The target is a bacterial DUF4177 domain-containing protein, or possibly one domain of it. Its sequence: MTAWEHRTVVVGRGRNADSTPGDWQVDFGDGEVLVGLQTVLDYYGSREWELVTLLPQSWAASSGQFGPWDITQYRAVFKRATPGSAGSNR

The site covered a set of strands carrying the target's His6, Thr8, Val52, Thr53, Leu55, Pro56, Ser58, Trp59, Trp69, Arg75 and Val77, plus a loop from Gln65 to Pro68. The binder was a 90-residue minibinder that initially faced it mainly with its second and third helices.

Starting design: SNVSKDEVVSALQELMDDLKEKAEKTDDQALKLILQGLHQMVKYFFDNIESGNVSPNHPKVKAHLKQALAQVQLRMSSDVADELMEALSS

Folding the sequences together gives this model.
């Protein structure tokens, strides 16, 4: 029997230096940021996290550089097998 | 076609309660996290429509709300989600 561990991660839009919408990113809060959705997926995938789904979480309310009702954050749900639990039938 | 703000707000509140209840009762951790994410997504629409920040009759809001309801319909049976989807589509 496989036990699963799960994690949620917020993936948000950054801003470029010119205030235009930047790429999708995960900000760890310690100065390290994963920039680009592919980079985010590769980072978690290399640690054996499988993406279960991306759910929209928030939208821009005004026009400006983000269009009205453009998605500004996703909630990513990841899963991976818990080490040492796989294959136990006893 | 126009939907009543009060009816939409009431339906969204009921849907939020259903999502929270199902998330609390499920033993499937992935589904639990998805339902919690869907609860937050529905709450976003509830808050913005109830407060008058957006109209449920704006075509873009209606389209996004229908997409959110479709995500709910994929994960659970919900009479209120079905009825609201129908109302938004008429």
């Amino acid at each position: 029997m496989t036990a699963w561990e799960h994690r949620t991660v917020v993936v948000g839009r950054g801003r470029n230096a010119d205030s235009t919408p930047g790429d999708w990113q995960v900000d760890f809060g310690d100065g390290e940021v994963l920039v680009g959705l592919q980079t985010v997926l590769d980072y978690y995938g290399s640690r054996e996290w499988e993406l279960v789904t991306l759910l929209p979480q928030s939208w821009a309310a005004s026009s400006g550089q983000f269009g009205p009702w453009d998605i500004t954050q996703y909630r990513a749900v990841f899963k991976r097998a818990t080490p040492g639990s796989a294959g136990s039938n006893r | 076609s126009n939907v009543s703000k009060d009816e939409v707000v009431s339906a969204l509140q009921e849907l939020m309660d259903d999502l929270k209840e199902k998330a609390e009762k499920t033993d499937d951790q992935a589904l639990k996290l998805i339902l919690q994410g869907l609860h937050q997504m529905v709450k976003y629409f509830f808050d913005n429509i109830e407060s008058g920040n957006v109209s449920p009759n704006h075509p873009k809001v209606k389209a996004h709300l229908k997409q959110a309801l479709a995500q709910v319909q994929l994960r659970m049976s919900s009479d209120v989600a079905d009825e609201l989807m129908e109302a938004l589509s008429s």

All structures and binding effects here were computed, and none has been checked by experiment.

## Round 1: A30L + Q40D

In the binder's second helix, Ala30 only grazed the target's His6, and Gln40 hardly reached the target's Arg75. The pair was expected to help greatly and was carried forward. Leu30 packed against the target's His6 and Val52, while Asp40 formed a salt bridge with its Arg75. Added nonpolar contact and charge pairing could both have contributed.

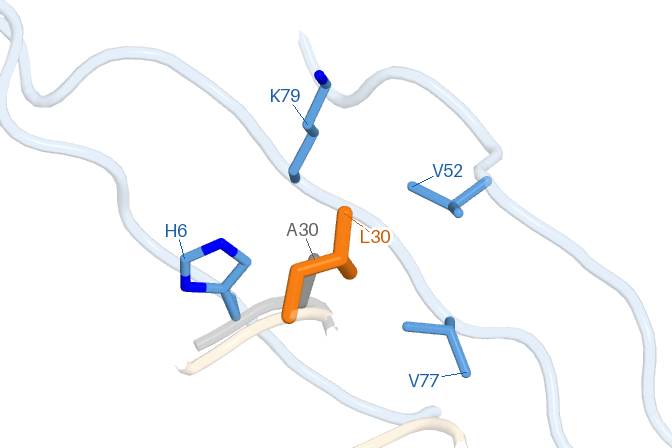
A30L near the target's His6, Val52, Val77 and Lys79, with the old side chain gray, the new one orange and target residues blue. Here and below, any dashes link polar atoms that lie close in one sampled model; some don't hold up in repeat predictions, and the text doesn't count them.

## Round 2: L30Q + L38M + K60F

The binder's Leu30 lay against the target's His6 and Val52, Leu38 against its Leu55, and Lys60, in the third helix, against its Trp69. These mutations were predicted to help, giving a new best design so far. Gln30 and Met38 kept their predecessors' partners, while Phe60 spread across the target's Gly67, Pro68 and Trp69, plausibly because a flat ring suits that surface. The binder's Arg75 also gained a hydrogen bond to the target's Thr53.

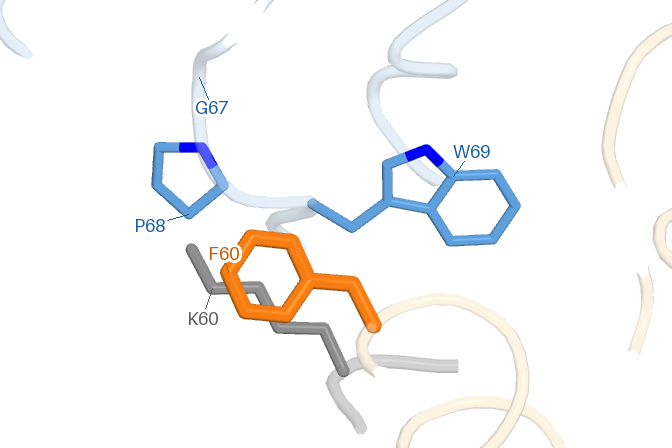
K60F beside the target's Gly67, Pro68 and Trp69.

## Round 3: Q29L + F45A + F60Y

Before this round, the binder's Gln29 touched the target's His6, Phe45 its Trp59 and Trp69, and Phe60 the stretch from Gly67 to Trp69. The combination was expected to hurt badly and was dropped. No reliable complex emerged, though alanine at 45 probably left the two tryptophans poorly covered.

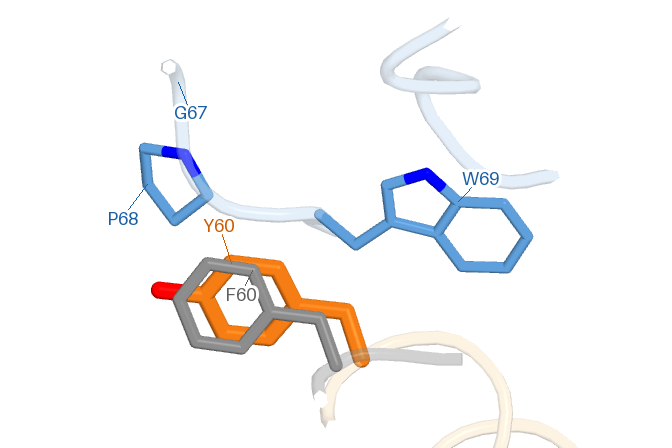
F60Y, overlaid on the earlier design's pose, with the target's Gly67, Pro68 and Trp69.

## Round 4: Y44T + F45W + H64F

All three binder residues packed against the target's Trp59 and Trp69. Tyr44 also touched its Ser58 and hydrogen-bonded to the Trp59 backbone, while His64 bonded to Trp59 and the Trp69 backbone. Replacing them was expected to hurt severely, and the binder's placement became uncertain. Threonine is probably too short to stand in for tyrosine, and a phenyl ring cannot supply histidine's hydrogen bonds.

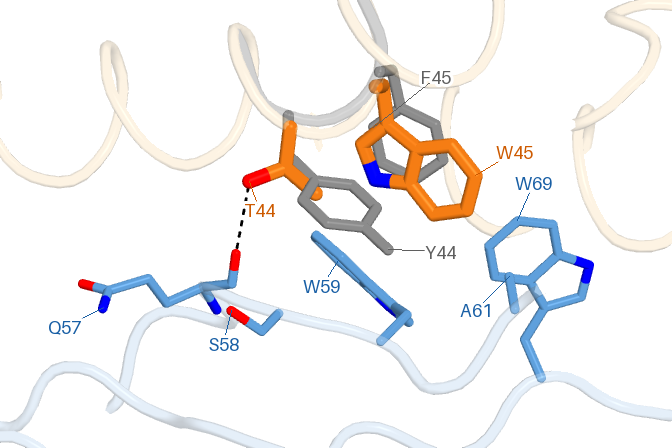
Y44T + F45W among the target's Ser58, Trp59 and Trp69.

## Round 5: Q29R + F45Y

The binder's Gln29 rested on the target's His6, and Phe45 on both tryptophans. Predicted binding was hurt a great deal. Arg29 scarcely reached His6, and Tyr45 retained only Trp59. The binder's Tyr44 also lost the target's Trp69, and His64 lost Trp59, suggesting that the extra hydroxyl may have unsettled the whole cluster.

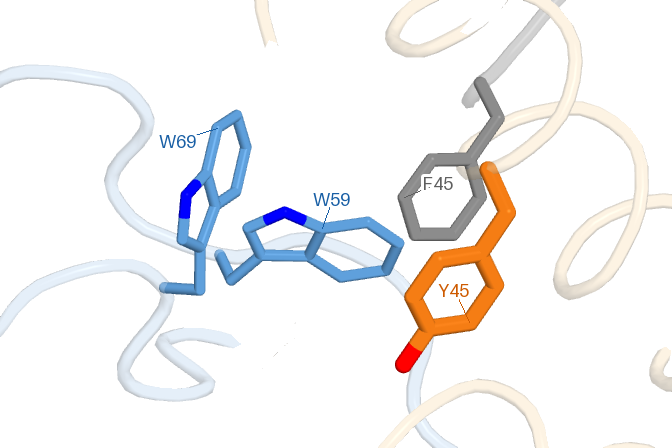
F45Y next to the target's Trp59 and Trp69.

## Round 6: Q30R + M38L

Gln30 of the binder contacted the target's His6 and Val52, and Met38 its Leu55. This pair was expected to hurt heavily, with no trustworthy binding arrangement. Arginine may have been too long, or repelled by the target's nearby Lys79. Leucine at 38 had been tolerated earlier, though with different neighbors.

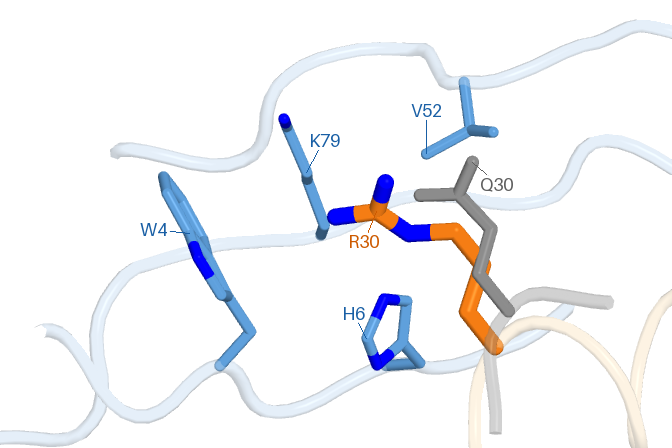
Q30R near the target's Trp4, His6, Val52 and Lys79.

## Round 7: G37Y + F45W

The binder's Gly37 made only glancing contact with the target's Leu55 and Arg75, while Phe45 covered the tryptophans. The enlargements were expected to hurt substantially. The model could not place the binder with confidence, perhaps because one or both large rings crowded the second helix off the strands.

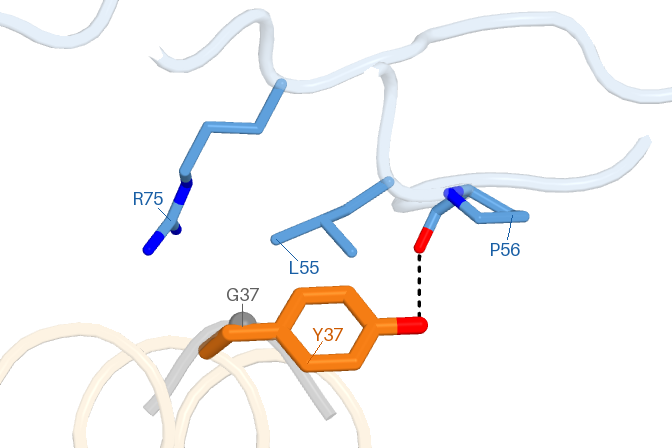
G37Y beside the target's Leu55, Pro56 and Arg75.

## Round 8: M38L + P56G + H64F

On the binder, Met38 packed against the target's Leu55, loop residue Pro56 had no consistent partner, and His64 hydrogen-bonded to both tryptophans. Together the changes were predicted to hurt considerably. Leu38 barely met Leu55, Gly56 stayed out of the interface, and Phe64 kept the packing but neither hydrogen bond. Those lost bonds are a likely cost, and glycine may also have loosened the loop.

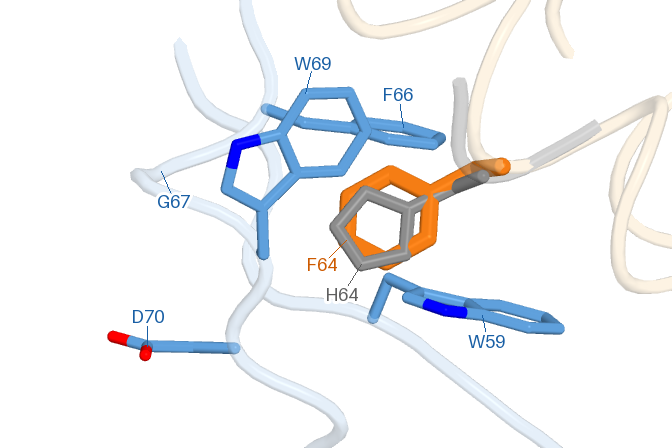
H64F among the target's Trp59, Phe66, Gly67 and Trp69.

## Round 9: F60L + H64G + Q71W

Along the binder's third helix, Phe60 covered the target's Gly67 to Trp69, His64 engaged both tryptophans, and Gln71 brushed its Leu55. The set was expected to hurt by a wide margin. Leu60 lost Gly67, and Gly64 hardly touched either tryptophan. Trp71 reached the target's Leu55 and Pro56, but the binder's Met38 lost Leu55. A new bond from the binder's Gln67 to the target's Trp59 apparently could not compensate.

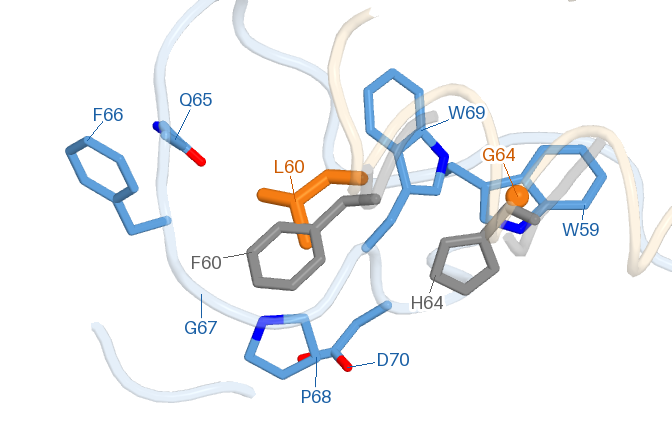
F60L + H64G near the target's Trp59, Gly67, Pro68 and Trp69.

## Round 10: L33A + Y44W + R75H

In the best design so far, Leu33 touched the target's His6, Thr8 and Val77, Tyr44 lay on its Ser58 and tryptophans, and the binder's Arg75 bonded to the target's Thr53. The mutations were expected to hurt, although less than in the preceding round. Ala33 only skimmed Val77, Trp44 packed without the bond to the Trp59 backbone, and His75 had no lasting contact. Each loss could have played a part.

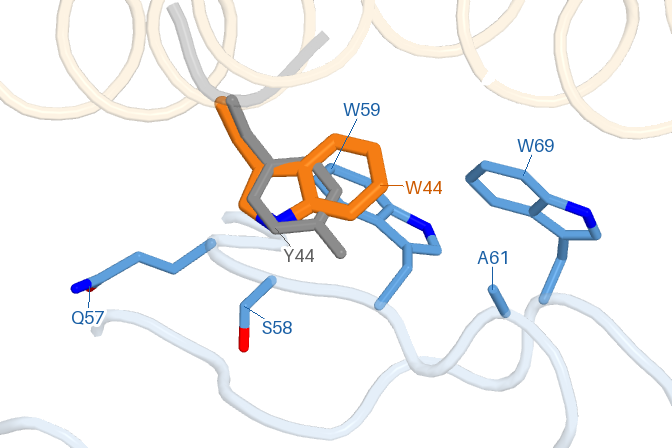
Y44W with the target's Ser58, Trp59 and Trp69.

## Round 11: G37V + F45L + H64N

The binder's Gly37 sat at the fringe of the target's Leu55 and Arg75, while Phe45 and His64 engaged its tryptophans. This trio was expected to help and became the best design so far. Val37 packed against Leu55 and Arg75, probably filling a small gap. Leu45 kept both tryptophans, and Asn64 preserved both hydrogen bonds, as an amide can. The binder's Asn48 and Gln71 gained the target's Trp69 and Leu55 respectively, while its Gln29 and Leu33 lost His6.

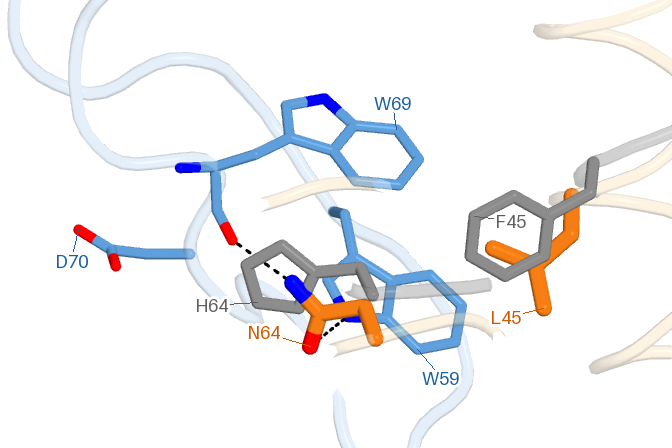
H64N + F45L around the target's Trp59 and Trp69.

## Round 12: L33S + Y44F + V61M

The binder's Leu33 now touched the target's Thr8, Tyr44 its Ser58 and Trp59, and Val61 its Trp69. Changing all three was predicted to hurt sharply, and no dependable pose was found. Phenylalanine lacks the hydroxyl that presumably bonded to the Trp59 backbone, though serine's polarity or methionine's length could also have mattered.

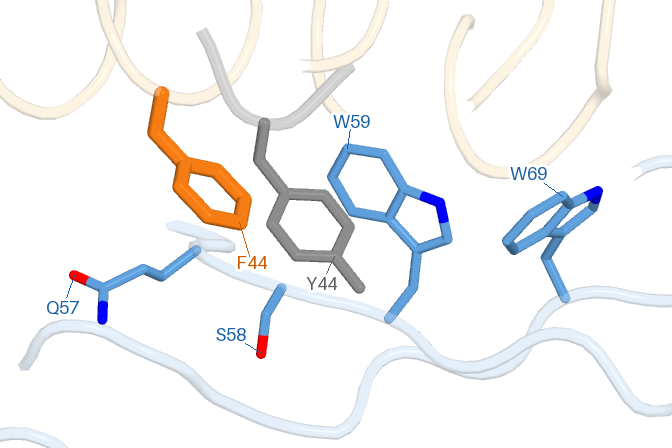
Y44F near the target's Gln57, Ser58, Trp59 and Trp69.

## Round 13: L45V + V54S

Leu45 of the binder contacted both target tryptophans, and Val54, in a loop, contacted Trp69. These substitutions were expected to hurt, so they were left behind. Val45 still touched both rings, and Ser54 kept its packing and added a hydrogen bond to Trp69. The contacts do not explain the decline, though smaller side chains might bury less nonpolar surface.

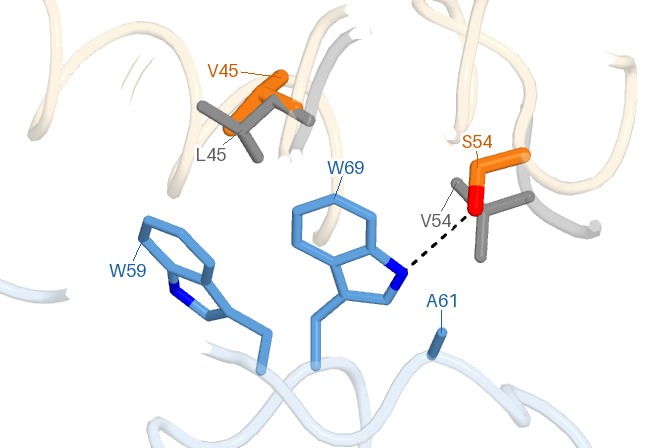
L45V + V54S beside the target's Trp59 and Trp69.

## Round 14: L33F + Y44F

The binder's Leu33 lay on the target's Thr8, and Tyr44 bonded to its Trp59 backbone. The two phenylalanines were expected to hurt greatly, leaving the docking unresolved. The missing hydroxyl was again a suspect, but so was extra bulk at 33.

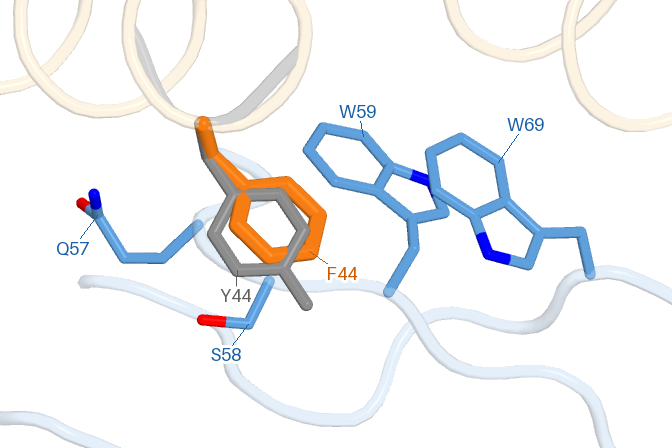
Y44F, superimposed on the earlier design's pose, with the target's Ser58, Trp59 and Trp69.

## Round 15: Q30N + F60Y + Q71Y

By now the binder's Gln30 hydrogen-bonded to the target's His6 and touched Val52, Phe60 rested on its Gly67 and Pro68, and Gln71 on its Leu55. Predicted binding was badly hurt, and the complex could not be modeled reliably. Asparagine may have fallen short of His6, or either tyrosine may have fitted poorly.

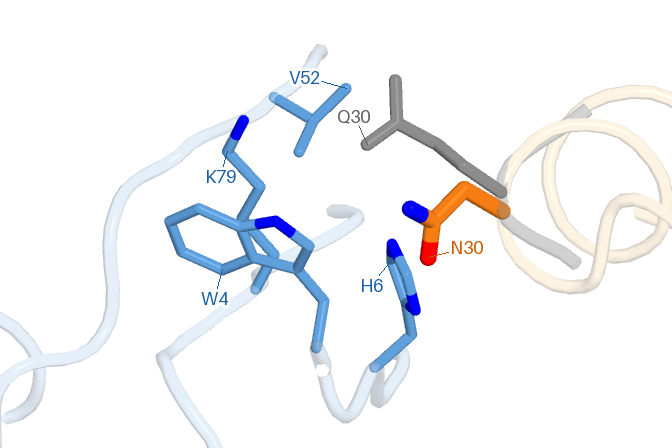
Q30N, placed on the earlier design's pose, near the target's His6, Val52 and Lys79.

## Round 16: I34H + Y44T + N64M

The binder's Ile34 packed on the target's Thr53, while Tyr44 and Asn64 supplied hydrogen bonds around its tryptophans. This set was expected to hurt severely. No convincing arrangement appeared, plausibly because neither threonine nor methionine could reproduce those bonds.

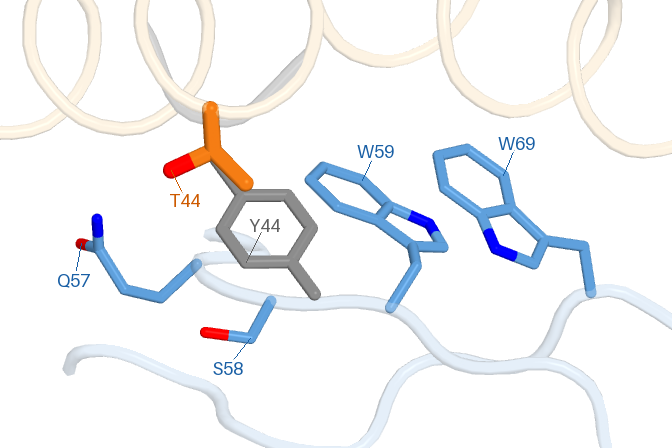
Y44T, overlaid on the earlier design's pose, with the target's Ser58, Trp59 and Trp69.

## Round 17: L45K + Q71H

On the binder, Leu45 met both target tryptophans and Gln71 met the target's Leu55. The pair was predicted to hurt heavily, and the binder's position was left in doubt. Partly burying a charge at 45 may have been costly.

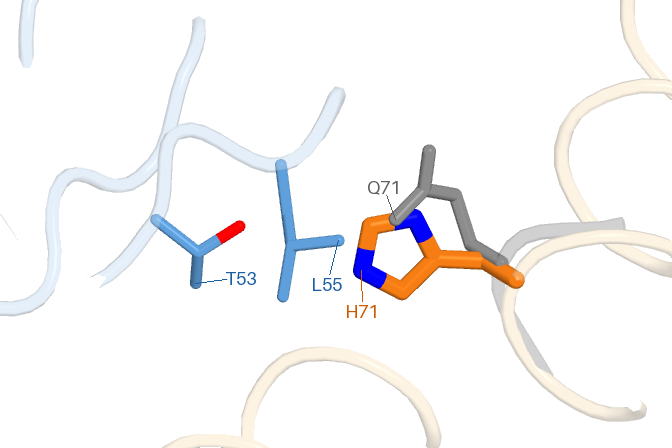
Q71H, laid onto the earlier design's pose, by the target's Thr53 and Leu55.

## Round 18: Q29F + L45V

The binder's Gln29 no longer had a steady partner, while Leu45 bridged the target's tryptophans. These mutations were expected to hurt a lot. Phe29 and the binder's Leu33 both reached the target's His6, but Val45 held only Trp59. As in round 13, valine was possibly too small, and contacts at the other end of the site did not appear to offset that.

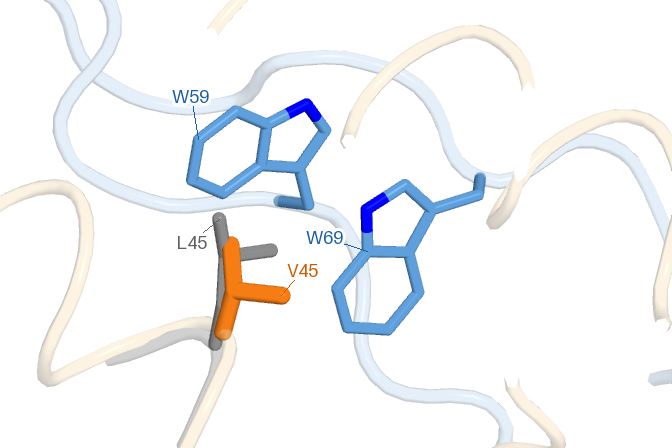
L45V near the target's Trp59 and Trp69.

## What the predictions favored

The best design overall came from round 11 and carried A30Q + G37V + L38M + Q40D + F45L + K60F + H64N relative to the start. It had a confidently modeled interface and was predicted to bind far better than the starting design.

Final design: SNVSKDEVVSALQELMDDLKEKAEKTDDQQLKLILQVMHDMVKYLFDNIESGNVSPNHPFVKANLKQALAQVQLRMSSDVADELMEALSS

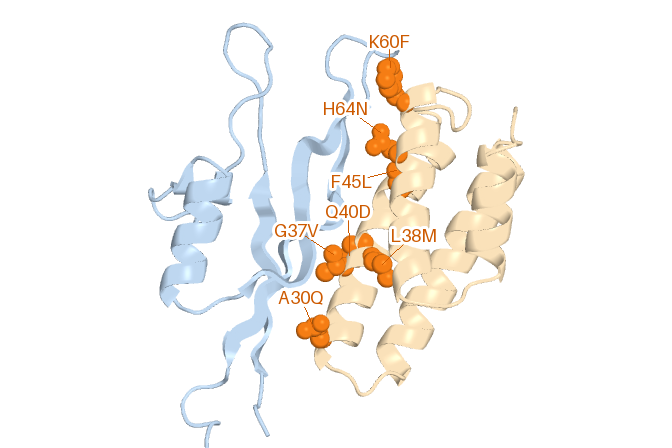
The final complex, with the target pale blue, the binder pale orange and side chains that differ from the start as orange spheres.

Every round combined mutations, so the preferences at individual positions are inferences. The predictions favored surrounding the target's Trp59 and Trp69 with close packing and hydrogen bonds. On the binder, that meant tyrosine at 44, asparagine or histidine at 64, and leucine or phenylalanine at 45, supported by Met41, Asn48, Val54 and Val61. The binder's Phe60 covered the target's Gly67 and Pro68, and its His58 bonded to the target's Phe66 backbone.

Along the strands, the models favored the binder's nonpolar Leu33, Ile34, Val37 and Met38 against the target's Thr8, Thr53 and Leu55, with Gln71 also on Leu55. The binder's Gln30 and Arg75 added hydrogen bonds to the target's His6 and Thr53. Asp40 was retained, but its salt bridge was not a feature of the final interface.

The predictions argued against giving up the hydrogen bonds at binder positions 44 and 64, shrinking Leu33, adding rings at 37 or 71, or making 45 very large, small or polar.